The target is the putative HTH-type transcriptional regulator YgaV from Desulfuromonadia, or possibly one domain of it: MTVEMPNEAVFRQQALILRILGHPVRLRIVAGLSGRCSCVKEIWECLGLPQAVVSQHLKVMKDNGILEARRDGTRVCYSLRNPQLAEMVKLLPLDR

The starting design is a 92-residue minibinder: SEERRILRRIREFVQENIDNPLAVQVGLAALFLLREASSSSSSSSSSAEDLEAFREIALEEFFDTPEEQRENTREIRRFFADVIEEILRLAS

Computed backbone of the complex, before any changes:
């Protein structure tokens, strides 16, 4: 087998994901998704942030492949494409 | 035990710099590498070579913003380099 180039592409994608996650609101969203707050209304209610602010961060994370959206009746709900991200994020001191 | 000490160092760094996105990004990258190094049960060769490659790519990705503030950049780079060196020793 030839090539080490696939490892570089994987590492660059991982670095991009971590760059995007390095935002306080986004970290709180990701930590909360492992908890049970998965639909948009639940997310902004749990975080105590305006809906527009939360929606903007959700869009950024969805557009970059961190989250995926799904319809649950009339609601839009999100999940992590990689559940290991939530476990990793929970290791950080984000209680504030 | 060595893994736990490194984890505590990462957590303390992030706690002290929670309002600095670059420090948080570096802390996340260090956590990612620590988990990769610690899961050696997966066929062994997330090698020091792979961890070094990720370090270089992450440095390029995180620090390549020309208008970013510079005041804490040198200290954050040093933290990242120091922590990666410890993780590489764990993986060897």
């Amino acid at each position: 087998m030839t090539v080490e180039m696939p490892n570089e592409a994987v590492f660059r994608q991982q670095a991009l994901i971590l760059r995007i996650l390095g935002h306080p609101v986004r970290l709180r969203i990701v930590a909360g998704l492992s908890g049970r707050c998965s639909c948009v209304k639940e997310i902004w209610e749990c975080l105590g942030l305006p809906q527009a602010v939360v929606s903007q961060h959700l869009k950024v994370m969805k557009d970059n492949g961190i989250l995926e959206a799904r319809r649950d009746g009339t609601r839009v709900c999100y999940s992590l494409r990689n559940p290991q991200l939530a476990e990793m994020v929970k290791l950080l001191p984000l209680d504030r | 035990s060595e893994e736990r000490r490194i984890l505590r160092r990462i957590r303390e760094f992030v706690q002290e710099n929670i309002d600095n996105p670059l420090a948080v990004q570096v802390g996340l990258a260090a956590l990612f590498l620590l988990r990769e190094a610690s899961s050696s049960s997966s066929s062994s060769s997330s090698s020091a070579e792979d961890l070094e490659a990720f370090r270089e790519i992450a440095l390029e990705e995180f620090f390549d913003t020309p208008e970013e503030q510079r005041e804490n950049t040198r200290e954050i780079r040093r933290f990242f380099a120091d922590v990666i060196e410890e993780i590489l020793r764990l993986a060897s």

The site is mostly helical. It offers hydrophobic side chains, including the target's F11, L18, L21, M88 and L92, alongside the positively charged R12 and R19. The binder's first helix meets the target near P93, its second covers the leucines and methionine, and its third runs along the stretch from E8 to R19. All structures and binding outcomes here are computed, and none has been measured. Every swap is made in the binder, on the best version so far, called the working design.

Tighter or looser binding after V24L?

Result: Tighter, the model predicts. Valine rests only against the target's G22, while the longer leucine also reaches H23, P24 and L27. That broader packing probably explains the gain, and this mutant becomes the working design.

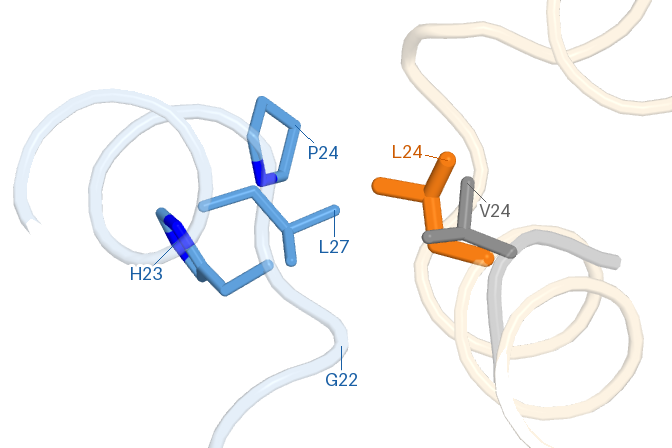
V24L with the target's G22, H23, P24 and L27, showing the old side chain in gray, the new one in orange and target residues in blue. The close-ups each come from a single predicted structure, whose polar contacts are dashed; the text goes by what most predictions agree on, which may be fewer bonds.

Does P21S disrupt the binder's association with the target?

Result: No, predicted association is essentially unaffected. Proline grazes the target's G22, and serine also brushes H23 and P24. The binder's Q25 gains a hydrogen bond to the target's G22 backbone, and its F32 meets the target's M88, without a clear benefit. The working design stays as it is.

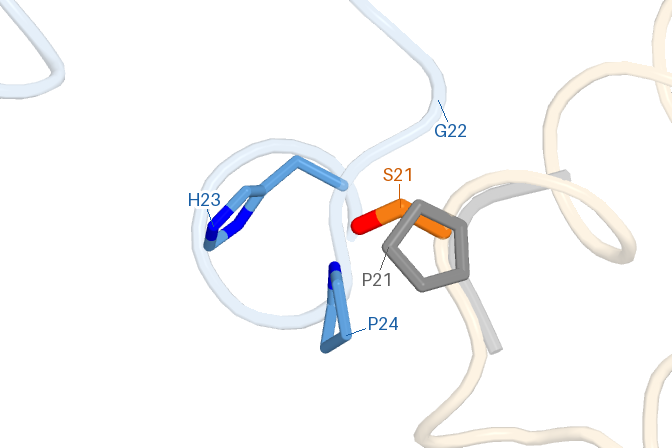
P21S beside the target's G22, H23 and P24.

How does P21S/A53L/R55H compare with the working design in affinity?

Result: It is predicted to outperform it. Leucine at 53 lies against the target's F11, as alanine did, while neither residue at 55 has a lasting target contact. Since P21S alone changes little, extra hydrophobic surface against F11 is a plausible cause, though no mutant isolates A53L. All three swaps are carried forward.

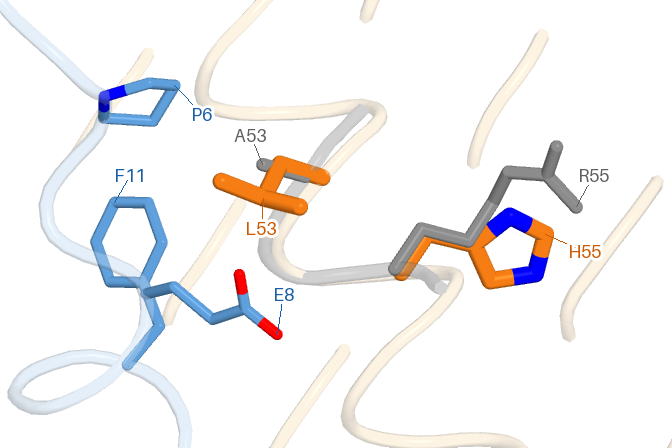
A53L and R55H with the target's P6, E8 and F11.

Does E16R/I18L/A29G strengthen binding?

Result: No, modelled binding stays about the same. Binder position 16 has no stable partner on the target, and positions 18 and 29 only skim it, before and after. The swaps are set aside.

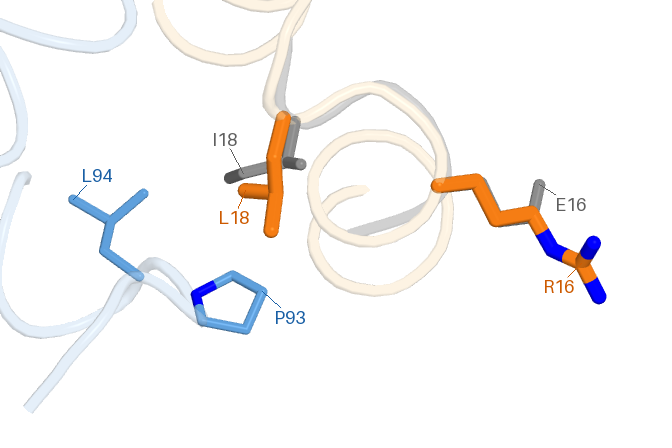
I18L and E16R with the target's P93 and L94.

Is L28F positive, negative or null for affinity?

Result: Negative, the model suggests. The binder's L28 sits among the target's L18, L21, L27 and L92. Phenylalanine keeps those neighbors and adds M88 and V89, so touching more residues is no guarantee of improvement. The rigid ring may fit this hollow less comfortably, and leucine stays.

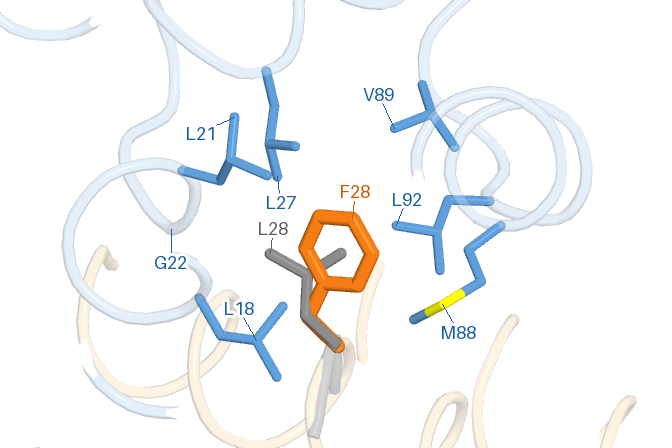
L28F among the target's L18, L21, L27, M88, V89 and L92.

Is binding tighter or looser with S42P?

Result: Neither, really, in the prediction. Proline restricts the backbone, but this binder loop position has no persistent target contact in either form. The swap is not kept.

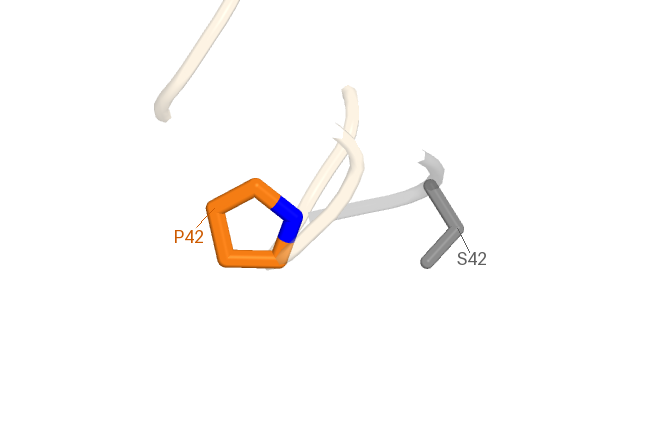
S42P, with the old binder laid onto the new pose and no target residue close enough to draw.

Does T65A disrupt association with the target?

Result: No, computed association is much the same. Neither threonine nor alanine engages the target from this loop, so the lost hydroxyl appears to matter little. The working design keeps threonine.

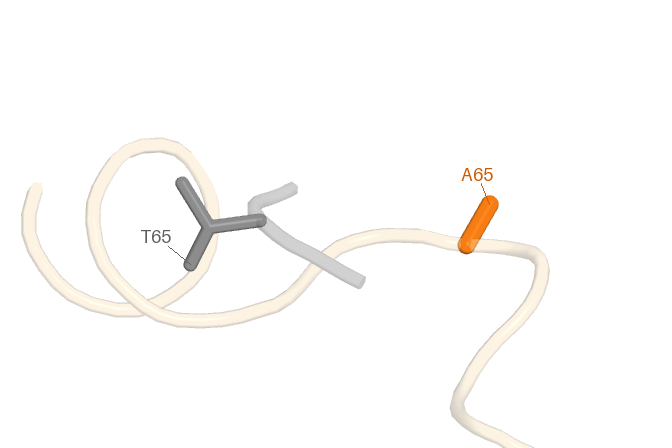
T65A, with the old binder overlaid on the new pose and no target residue within drawing range.

How does the affinity of E60K compare with that of the working design?

Result: The two match closely in the model. Reversing this charge on the third helix removes a salt bridge to the target's R12. The bridge apparently contributes little, as is common where water competes for charged groups. The swap is left out.

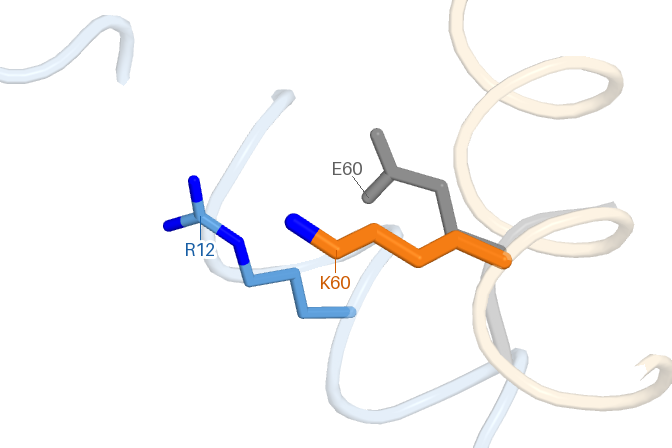
E60K with the target's R12.

Does E61D make binding stronger?

Result: No, predicted binding hardly moves. The shorter aspartate keeps the salt bridge and packing with the target's R19 but no longer reaches A15 or L16. Those contacts seem dispensable, though the working design retains glutamate.

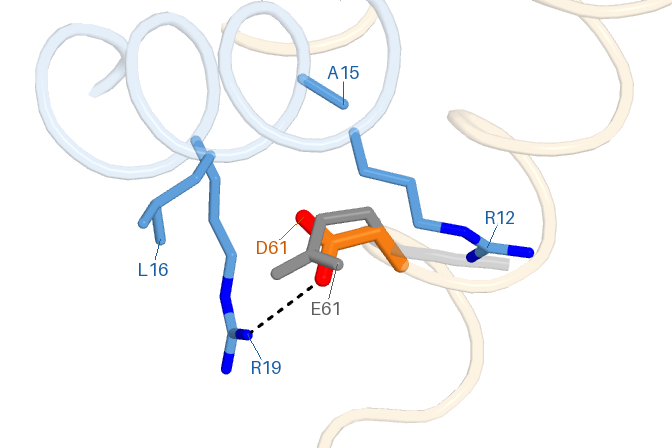
E61D with the target's R12, A15, L16 and R19.

Would you rate L28A/E36D/F54W as positive, negative or null for affinity?

Result: Negative, by a large predicted margin. Alanine at 28 gives up the close packing against the target's leucines, and aspartate at 36 loses a faint contact with its Q84. Tryptophan at 54 stays on the target's F11, trades A15 for L18 and hydrogen bonds to Q14. An underfilled hollow around binder position 28 is a likely culprit, but the three effects cannot be separated. The mutant is dropped.

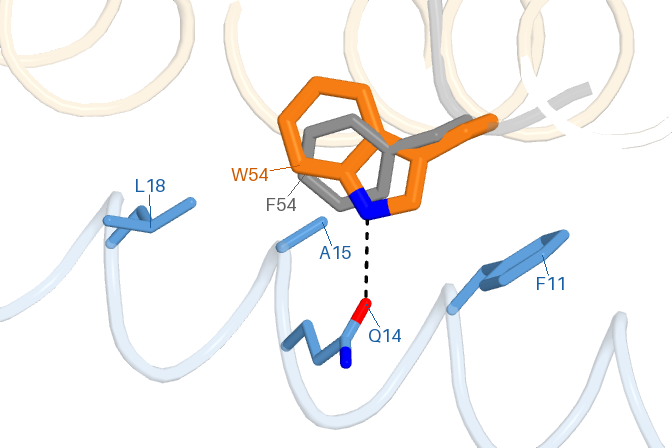
F54W with the target's F11, Q14, A15 and L18.

Tighter or looser binding after F62S?

Result: Far looser, as modelled. Phenylalanine on the third helix lies against the target's L18 and R19, whereas serine only grazes R19. A small polar group probably cannot replace the ring's cover over that leucine and the arginine's carbon chain. Phenylalanine stays.

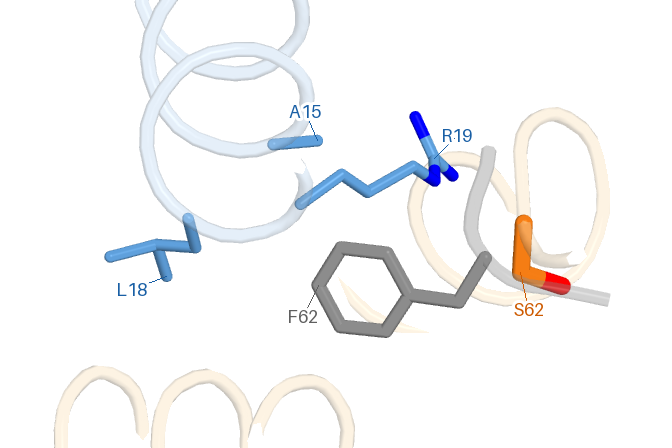
F62S with the target's A15, L18 and R19.

Does E61R disrupt the binder's association with the target?

Result: No, association is expected to hold steady. The salt bridge to the target's R19 disappears, but arginine still rests against A15, L16 and R19 and makes a backbone hydrogen bond with R19. A negative charge seems unnecessary here. The swap is not adopted.

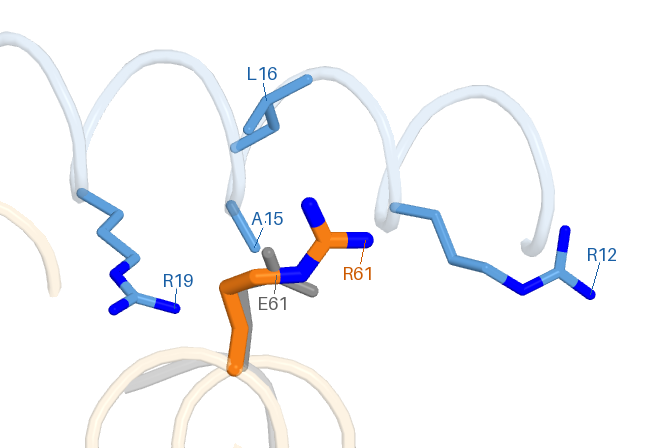
E61R with the target's R12, A15, L16 and R19.

How does T65D stand against the working design in affinity?

Result: It is a close match in the prediction. Like alanine before it, aspartate finds no regular target partner from this loop. The working design is unchanged.

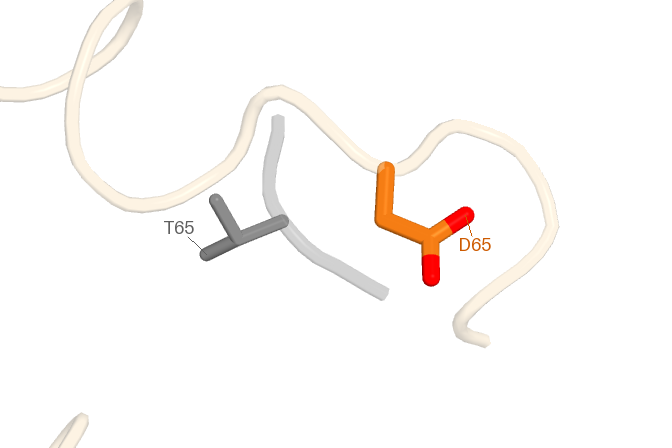
T65D, with the old binder placed on the new pose and no target residue near enough to show.

Does Q25Y strengthen binding to the target?

Result: No, predicted binding gets weaker. Glutamine on the second helix hydrogen bonds to the target's backbone at R19 and G22. Tyrosine leans on the target's L18 and R19 but makes neither bond, and the binder's E61 and F62 lose some packing too. The ring likely sacrifices a good polar fit and may disturb its neighbors, so glutamine stays.

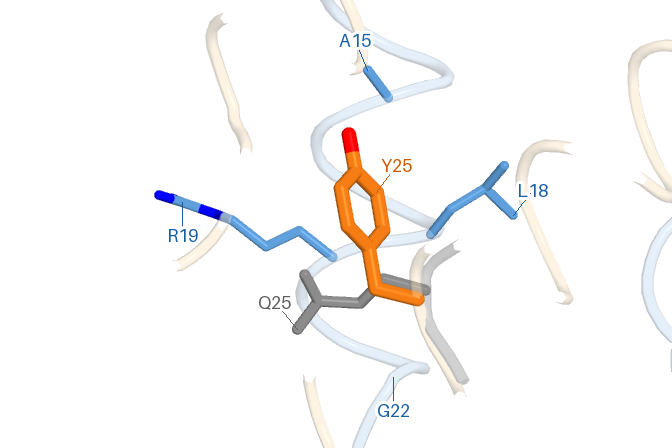
Q25Y with the target's A15, L18, R19 and G22.

Is I18P/S21P/E61D positive, negative or null for affinity?

Result: Null, going by the model. The prolines trim contacts that were already faint, and aspartate again holds on to the target's R19. Returning binder position 21 to proline has no evident cost in this combination, consistent with P21S alone. None of these swaps is kept.

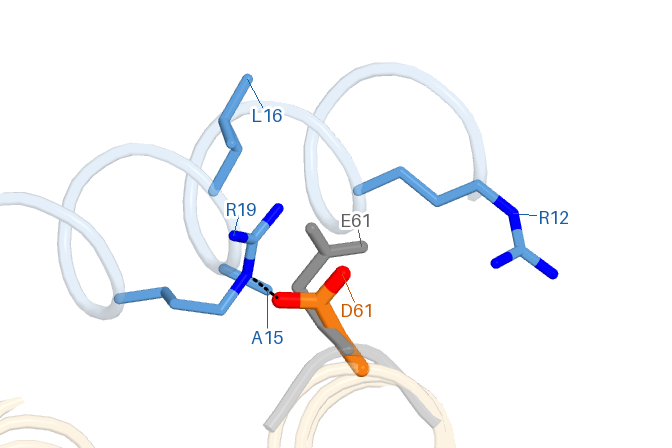
E61D beside the target's R12, A15, L16 and R19.

Is binding tighter or looser with V14D/D19M/S21T?

Result: Much looser, the model predicts. Aspartate at 14 loses valine's packing against the target's P93, methionine at 19 loses a glancing contact with its P24, and threonine at 21 settles against its G22. A charge at a hydrophobic position on the first helix may be the main problem, although V14D is not tested alone. The mutant is discarded.

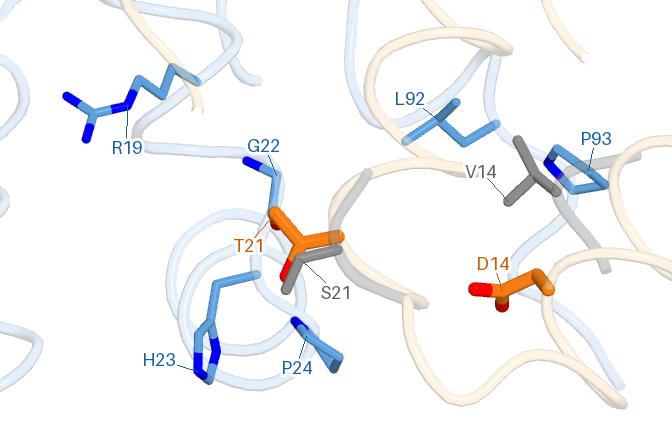
S21T and V14D with the target's R19, G22, H23, P24, L92 and P93.

The best design overall carries P21S/V24L/A53L/R55H: SEERRILRRIREFVQENIDNSLALQVGLAALFLLREASSSSSSSSSSAEDLELFHEIALEEFFDTPEEQRENTREIRRFFADVIEEILRLAS

It is predicted to bind far better than the starting design, and its interface is modelled with confidence.

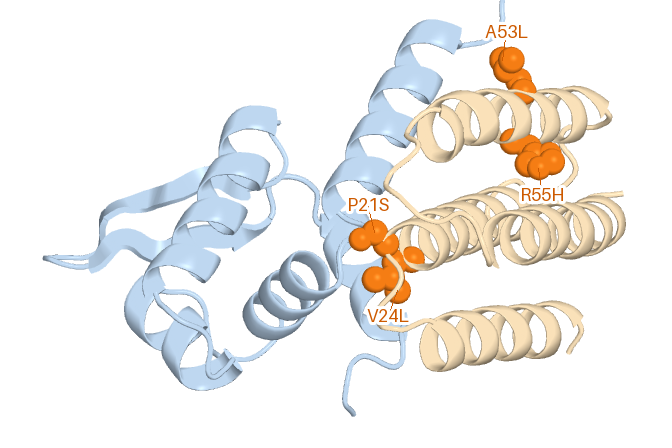
The whole final complex, with the target in pale blue, the binder in pale orange and side chains that differ from the start as orange spheres.

For this target, the predictions favor well-fitted hydrophobic side chains around a specific polar contact. On the binder's second helix, that means L24 reaching the target's G22, H23, P24 and L27, a leucine at 28 among the target's leucines, and Q25 bonding to the target's backbone. On the third, they favor F62 over the target's L18 and R19, and possibly leucine at 53 against its F11. The binder's V14, L31, F32, F54 and I57 add hydrophobic contacts, though none is tested individually.

The salt bridges from binder positions 60 and 61 each appear optional, and loop positions 42 and 65 tolerate the swaps tried. What the predictions discourage is tyrosine at 25, extra aromatic bulk at 28 and a small polar residue at 62. Less certainly, because the evidence comes from combined swaps, they also argue against shrinking position 28 or placing a charge at 14.